Target, a CdiI immunity protein domain-containing protein from Paraburkholderia: MKMKESSVSVTSDSGHSQTLRLSGLLSEWLFATGFWSEVNATCGTMFDQYEEDLADTEVLIVIAQKIDQKIQGLRDVTTPTVEFVHGWAVDWTPLKATAKTEAFLGELMTLRNFLQEAVLKQASADLSL

Starting binder: QLSAEPSDEEVEEIYRFFHRKDKGKPEERIIRIIRRFLAHQGVREEDREEYIRRYLELRAARQ

Here is the predicted structure of the unmutated complex.
């Protein structure tokens, strides 16, 4: 199955829209590790894969905080690659993926900075997960 | 890698992926989600409804 790239879109006061796309690997990894489930539990939201939802500023603050936790977790492990299961085939064989740790760290830091800027502007963001 | 006509294997994979996401959602919401998934997998618009029908059949059969 082809991995979907999640995206986060913010429209500024001037009417310009900015969109950050996450790689398919990072997008699947966030679902596989329960990231969005934790956001939902904290915020009372129902974010899920293949849905489009709005996150207000207060929710973006929580998302950015939990992205910081993911960044710290990857730094603490120090392995050069991340392996994870993102699904199972009909015979229950795990569908595995591998990503470079440094690539995930770079994407996560870019995402965190994007969210922090939106929070400073008291913006909301459209999440396409 | 999804074909134009759904195989039993493909429908089973779709069922496994979506049945847990289905919990607590209105039917129209899970249908919308599956349709978006099928579009992303490259299934032609005209072929998506059969996948959705087969998913709902399995859901009803497995309650």
């Amino acid at each position: 199955m082809k991995m979907k790239e999640s995206s986060v879109s913010v429209t500024s006061d001037s009417g310009h829209s900015q969109t950050l796309r996450l790689s398919g690997l990072l997008s699947e990894w966030l679902f596989a590790t329960g990231f969005w489930s934790e956001v939902n539990a904290t915020c009372g939201t129902m974010f899920d894969q293949y849905e489009e939802d709005l996150a207000d500023t207060e929710v973006l603050i929580v998302i950015a905080q939990k992205i910081d936790q993911k960044i710290q977790g990857l730094r603490d492990v120090t392995t050069p690659t991340v392996e994870f299961v993102h699904g199972w085939a009909v015979d229950w064989t795990p569908l595995k993926a591998t990503a470079k740790t440094e690539a995930f760290l770079g994407e996560l830091m870019t995402l965190r900075n994007f969210l922090q800027e939106a929070v400073l502007k008291q913006a909301s963001a459209d999440l396409s997960l | 890698q999804l074909s134009a006509e759904p195989s039993d294997e493909e429908v089973e994979e779709i069922y496994r992926f979506f049945h847990r996401k289905d919990k607590g959602k209105p039917e129209e919401r899970i249908i919308r989600i599956i349709r978006r998934f099928l579009a992303h997998q490259g299934v032609r618009e005209e072929d998506r409804e059969e996948y959705i029908r087969r998913y709902l059949e399995l859901r009803a059969a497995r309650q």

The site spans the target's N-terminal M1 to K4, an acidic stretch from D48 to E52 that includes Y50, and a patch around V90 and W92. The binder faces it with helices 1 and 2 and the loop between them. All structures and binding effects here are computed, not measured, and may be mistaken.

Mutations always belong to the binder, and target residues are marked as such. Each mutant is built on the current lead, initially the starting binder.

## Mutant 1

Q: In helix 1, R16 touches target V90 and W92 and hydrogen-bonds to the backbone there, while F17 meets target Y50. What do R16L and F17S do?

A: The ranking hardly moves, and the lead stays. L16 keeps only target W92 and S17 has no stable partner, but binder I33 now reaches target Y50, perhaps compensating.

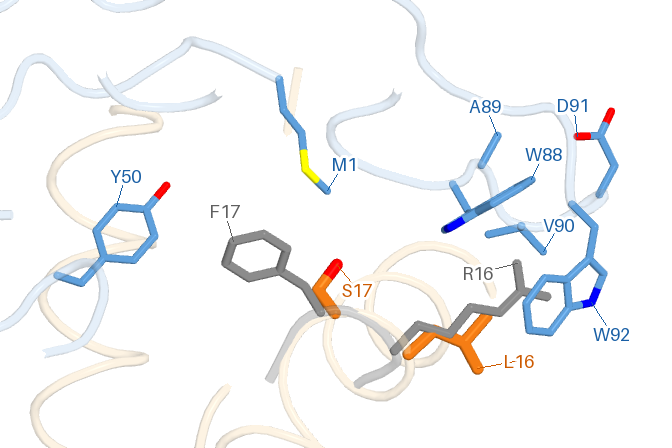
R16L and F17S near target Y50, V90 and W92, with old side chains gray, new ones orange and target residues blue. The close-ups each come from a single predicted structure, whose polar contacts are dashed; the discussion ignores those that don't recur across predictions.

## Mutant 2

Q: E9 (helix 1) touches target V90. In helix 2, R29 pairs with target E51, and Q41 hydrogen-bonds to the target K2 backbone. How do E9V, R29H and Q41G fare?

A: They rank far worse, with no reliable placement. Histidine is mostly uncharged and glycine lacks a side chain, so both polar links are probably lost.

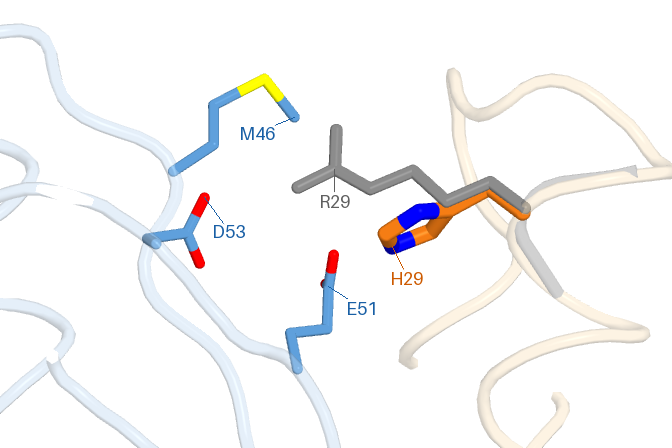
R29H, overlaid on the lead's pose, near target M46, E51 and D53.

## Mutant 3

Q: E13 (helix 1) rests on target V90, and Q41 on target M1 and K2. What about E13R with Q41H?

A: The pair is expected to hurt, and the pose becomes uncertain. Histidine may not reproduce glutamine's backbone hydrogen bond, though R13 could equally be responsible.

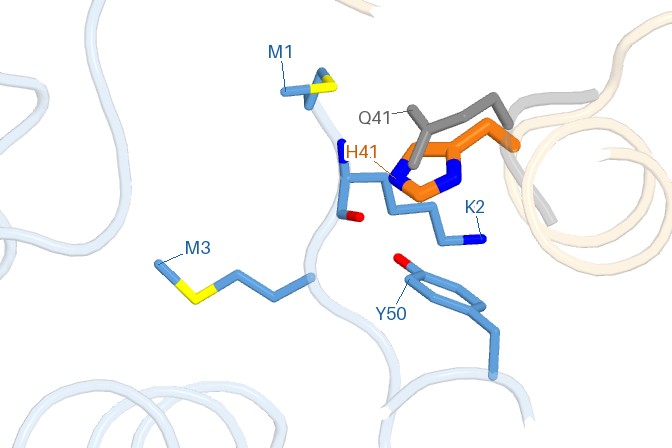
Q41H, overlaid on the lead's pose, near target M1, K2 and M3.

## Mutant 4

Q: F17 and F37 (helix 2) both contact target Y50, and F37 also meets target M1. What follows from F17R and F37D?

A: The modelled interaction gets much weaker, without a dependable pose. Charges probably suit this nonpolar surface poorly.

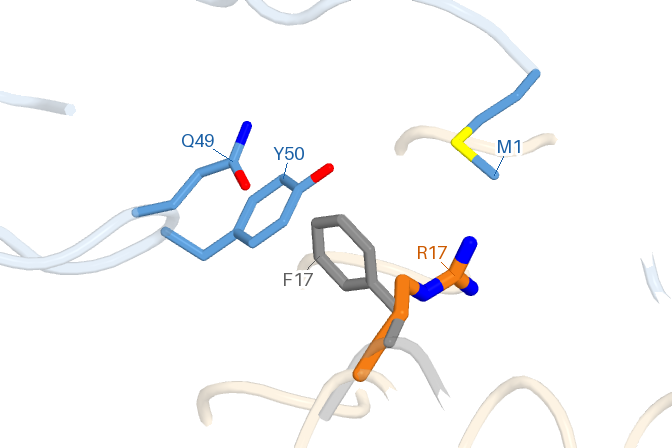
F17R beside target M1, Q49 and Y50.

## Mutant 5

Q: In helix 1, F17 and F18 lie against target Y50, and K21 forms a salt bridge with target D48. How do F17E, F18E and K21D compare?

A: This mutant ranks worse and cannot be placed with confidence. The new carboxylates are plausibly repelled by the acidic stretch.

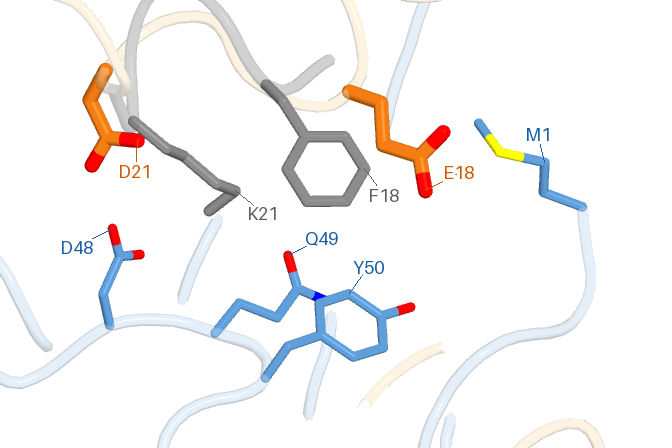
K21D and F18E, overlaid on the lead's pose, near target D48 and Y50.

## Mutant 6

Q: R16 hydrogen-bonds to the target A89 and V90 backbone. In helix 2, I33 touches target E51, and R36 meets target Y50 and E52. What do R16Q, I33V and R36T bring?

A: The modelled interaction weakens. No trustworthy pose emerges, so contacts cannot identify the cause.

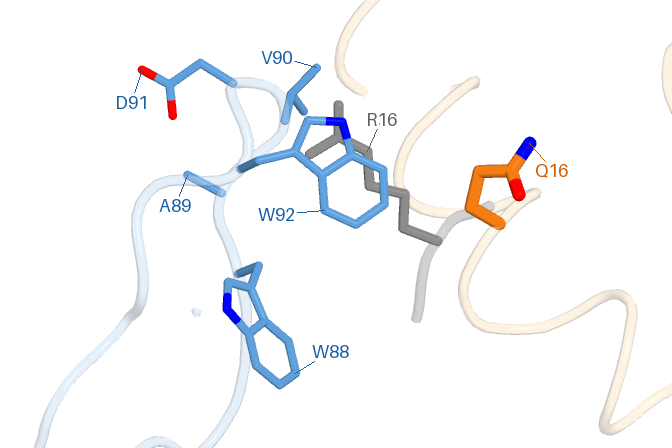
R16Q near target A89, V90 and W92.

## Mutant 7

Q: H40 (helix 2) lies along target K2 to K4, making backbone hydrogen bonds. H19 (helix 1) and L58 (helix 3) have no regular partners. What happens with H19R, H40V and L58T?

A: The mutant ranks better and becomes the current lead. V40 keeps only a contact with target K4, while R19 and T58 make none. Those hydrogen bonds appear dispensable, but the contacts leave the gain unexplained.

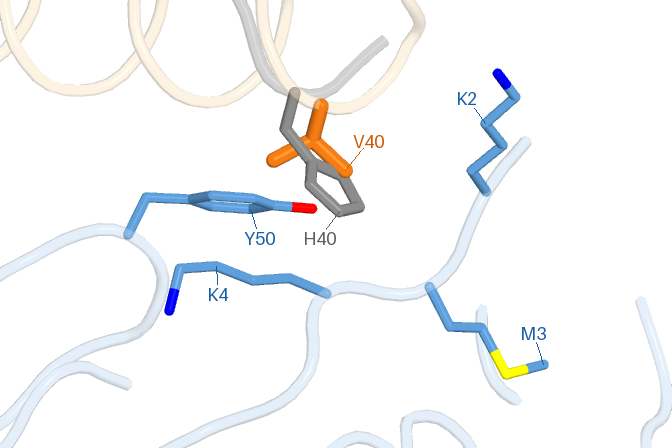
H40V beside target K2, M3 and K4.

## Mutant 8

Q: E13 and R16 both touch target V90, with R16 also bonding to its backbone and reaching target W92. What is the effect of E13I and R16V?

A: They are expected to help, and both are kept. I13 covers target V90 and W92, and V16 touches the latter. Branched nonpolar side chains probably match this greasy patch better than charged ones.

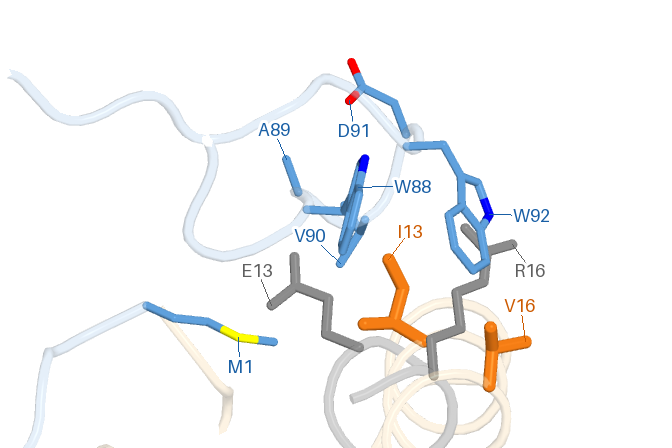
E13I and R16V near target V90 and W92.

## Mutant 9

Q: R36 now touches target Y50 and forms a salt bridge with target E52. I14 (helix 1) and E49 (helix 3) lack steady partners. How do I14V, R36T and E49D fare?

A: They rank worse. T36 retains target Y50 but loses the salt bridge. That may matter here, as may altered packing within the binder.

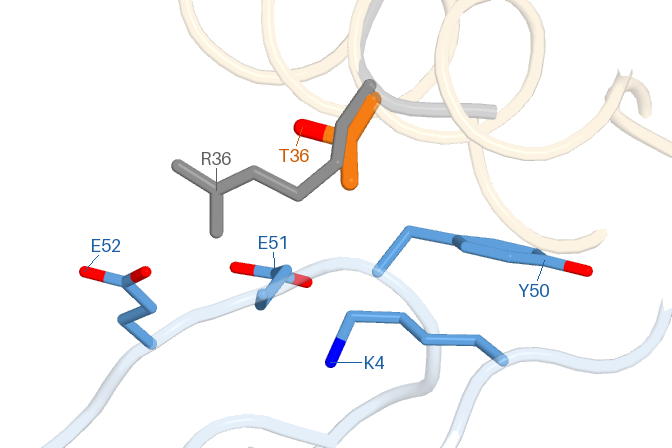
R36T near target Y50 and E52.

## Mutant 10

Q: F18, R36 and F37 surround target Y50. What comes of F18H, R36W and F37W?

A: A much weaker modelled interaction results, with no settled pose. The tryptophans may crowd the tyrosine, and histidine makes its surroundings more polar.

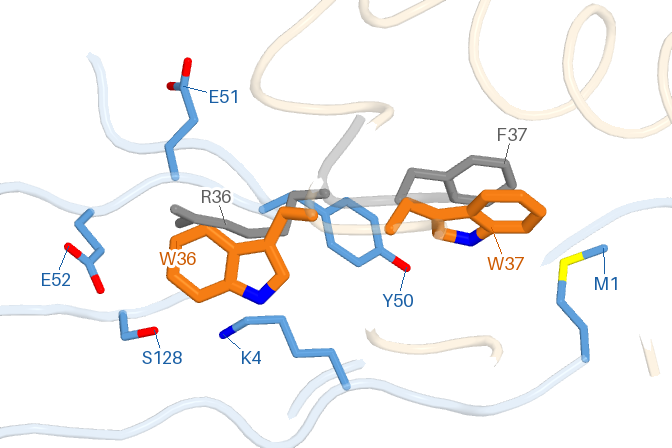
R36W and F37W near target M1, Y50 and E52.

## Mutant 11

Q: V16 touches target W92, the loop's K25 pairs with target D48 and E51, and R29 also pairs with that E51. What about V16G, K25M and R29Y?

A: They are expected to hurt badly. The binder shifts, G16 only grazes the target, and M25 loses contact. Y29 hydrogen-bonds to target D48 and touches E51, but probably cannot replace the lost salt bridges.

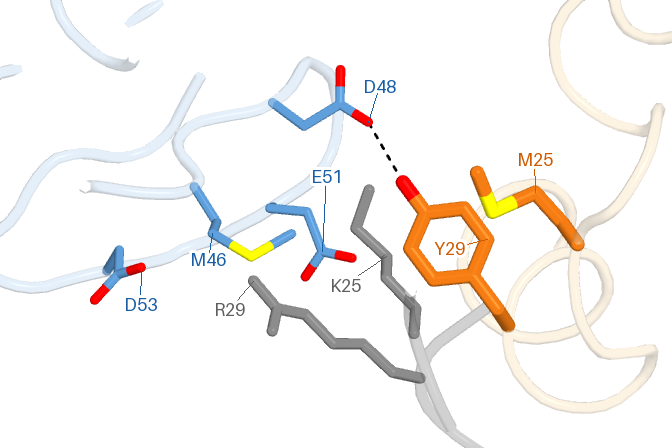
R29Y and K25M near target D48 and E51.

## Mutant 12

Q: F18, I33 and R36 all touch target Y50, with I33 also on target E51 and R36 paired with target E52. What do F18L, I33V and R36T do?

A: The modelled interaction gets stronger, giving a new lead. All three still touch target Y50, and T36 adds target K4. The pose shifts: F17 moves from target Y50 to M1, I13 and V16 leave target W92, and E12 and V16 gain target V90. Smaller side chains may let the helices reseat. R36T appeared in mutants 6 and 9, and I33V in mutant 6, so their value seems to depend on context.

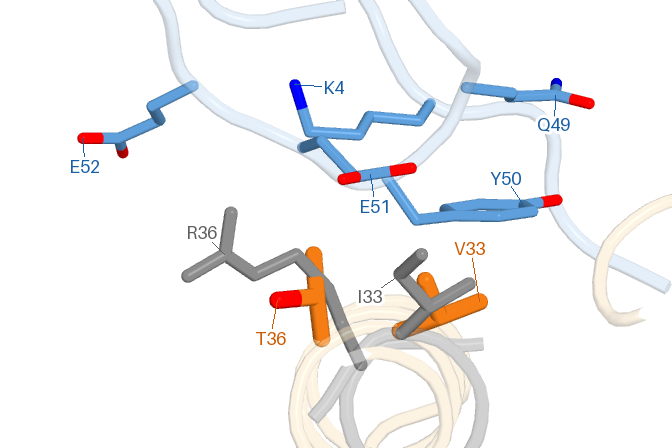
R36T and I33V near target K4, Y50 and E51.

## Mutant 13

Q: R20 (helix 1) lies on target W88, K21 engages target D48 and Q49, and V40 touches target K2 and K4. How do R20V, K21Y and V40E compare?

A: The ranking falls sharply and the placement is unreliable. Tyrosine cannot form the salt bridge, and valine may be too short to reach the tryptophan.

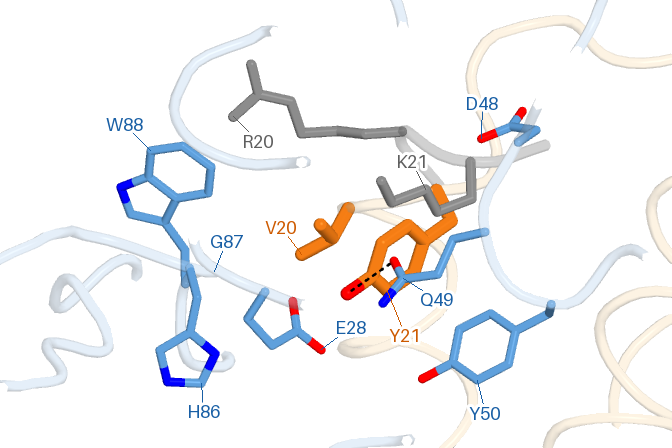
K21Y and R20V near target D48, Q49 and W88.

## Mutant 14

Q: Neither P26 in the loop nor E57 in helix 3 steadily touches the target. What follows from P26D and E57R?

A: This pair ranks better and is carried forward. Neither gains a partner, and R19 loses a contact with target W92, so the interface offers no explanation. Aspartate might stabilize the start of helix 2.

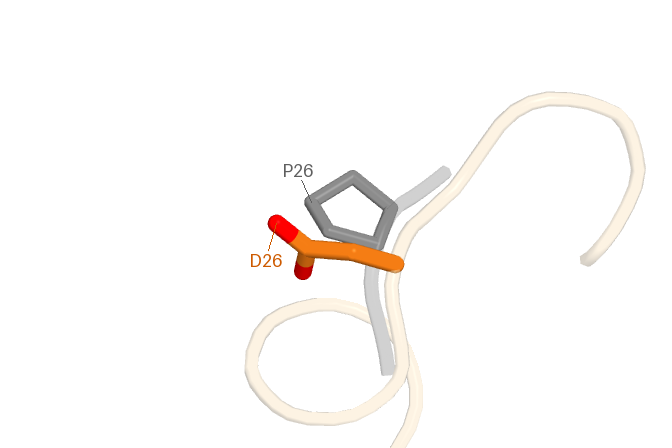
P26D, with no target residue close enough to draw.

## Mutant 15

Q: V16 touches target V90, K25 pairs with target D48 and E51, and F37 meets target M1 and Y50. What happens with V16I, K25T and F37I?

A: The modelled interaction weakens greatly, leaving no clear pose. Losing the charge and the ring probably matters more than enlarging valine.

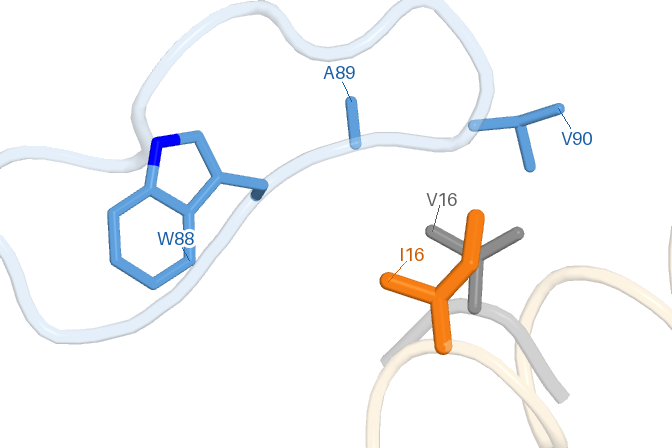
V16I near target W88, A89 and V90.

## Mutant 16

Q: E10 (helix 1) and I30 (helix 2) make no lasting target contacts. What do E10S and I30T bring?

A: They are expected to hurt. Neither reaches the target, yet K21 loses its salt bridge with target D48 while R19 regains target W92. Threonine may loosen the binder's own packing.

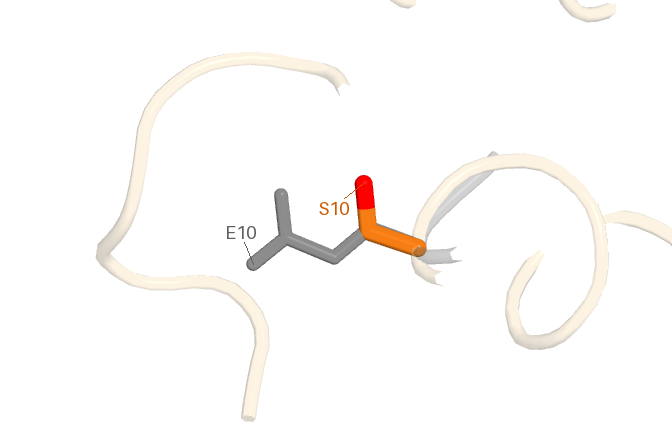
E10S, with no target residue close enough to draw.

## Mutant 17

Q: E12 (helix 1) touches target V90, V33 meets target Y50 and E51, and Q41 lies on target M1 and K2. How do E12I, V33S and Q41E fare?

A: They rank far worse. S33 keeps its partners and E41 its backbone hydrogen bond, but the pose shifts. R29 gains a salt bridge with target D53, while I12 and V16 lose target V90, F17 loses target L95, and L18 loses target Y50. That lost packing probably outweighs the new bridge.

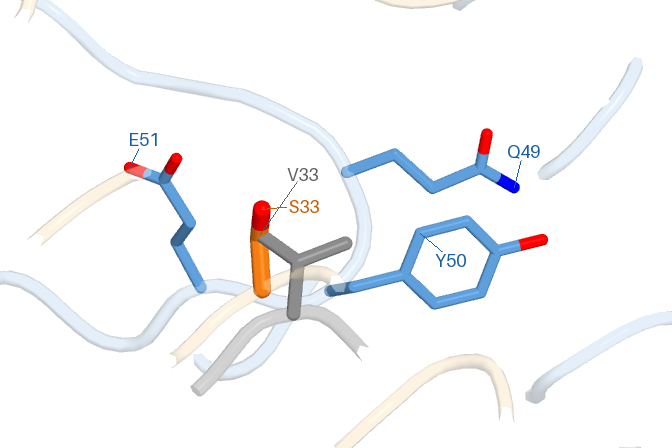
V33S near target Q49, Y50 and E51.

## What this target wants

The best design is mutant 14, which ranks far better than the start and has a confidently predicted interface. It carries E13I, R16V, F18L, H19R, P26D, I33V, R36T, H40V, E57R and L58T.

Final binder: QLSAEPSDEEVEIIYVFLRRKDKGKDEERIIRVIRTFLAVQGVREEDREEYIRRYLRTRAARQ

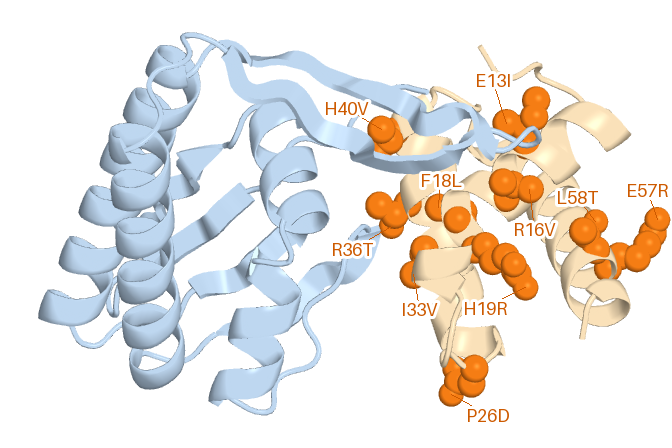
The final complex, with the target pale blue, the binder pale orange and side chains that differ from the start as orange spheres.

Mutations always came in groups, so each position's role is inferred. The predictions favor positive charges at binder K21, K25 and R29, facing target D48 and E51. Around target Y50, they favor modestly sized L18, V33 and T36 alongside aromatic F37. Branched nonpolar I13 and V16 suit target V90, with E12 alongside. Binder F17 covers target M1 and L95, and the long R20 lies on target W88. At the target's N-terminus, V40 supplies packing and Q41 a backbone hydrogen bond.

The predictions argue against removing those positive charges, placing acids or extra bulk around target Y50, and replacing binder F37 or Q41, since every mutant that did so ranked lower.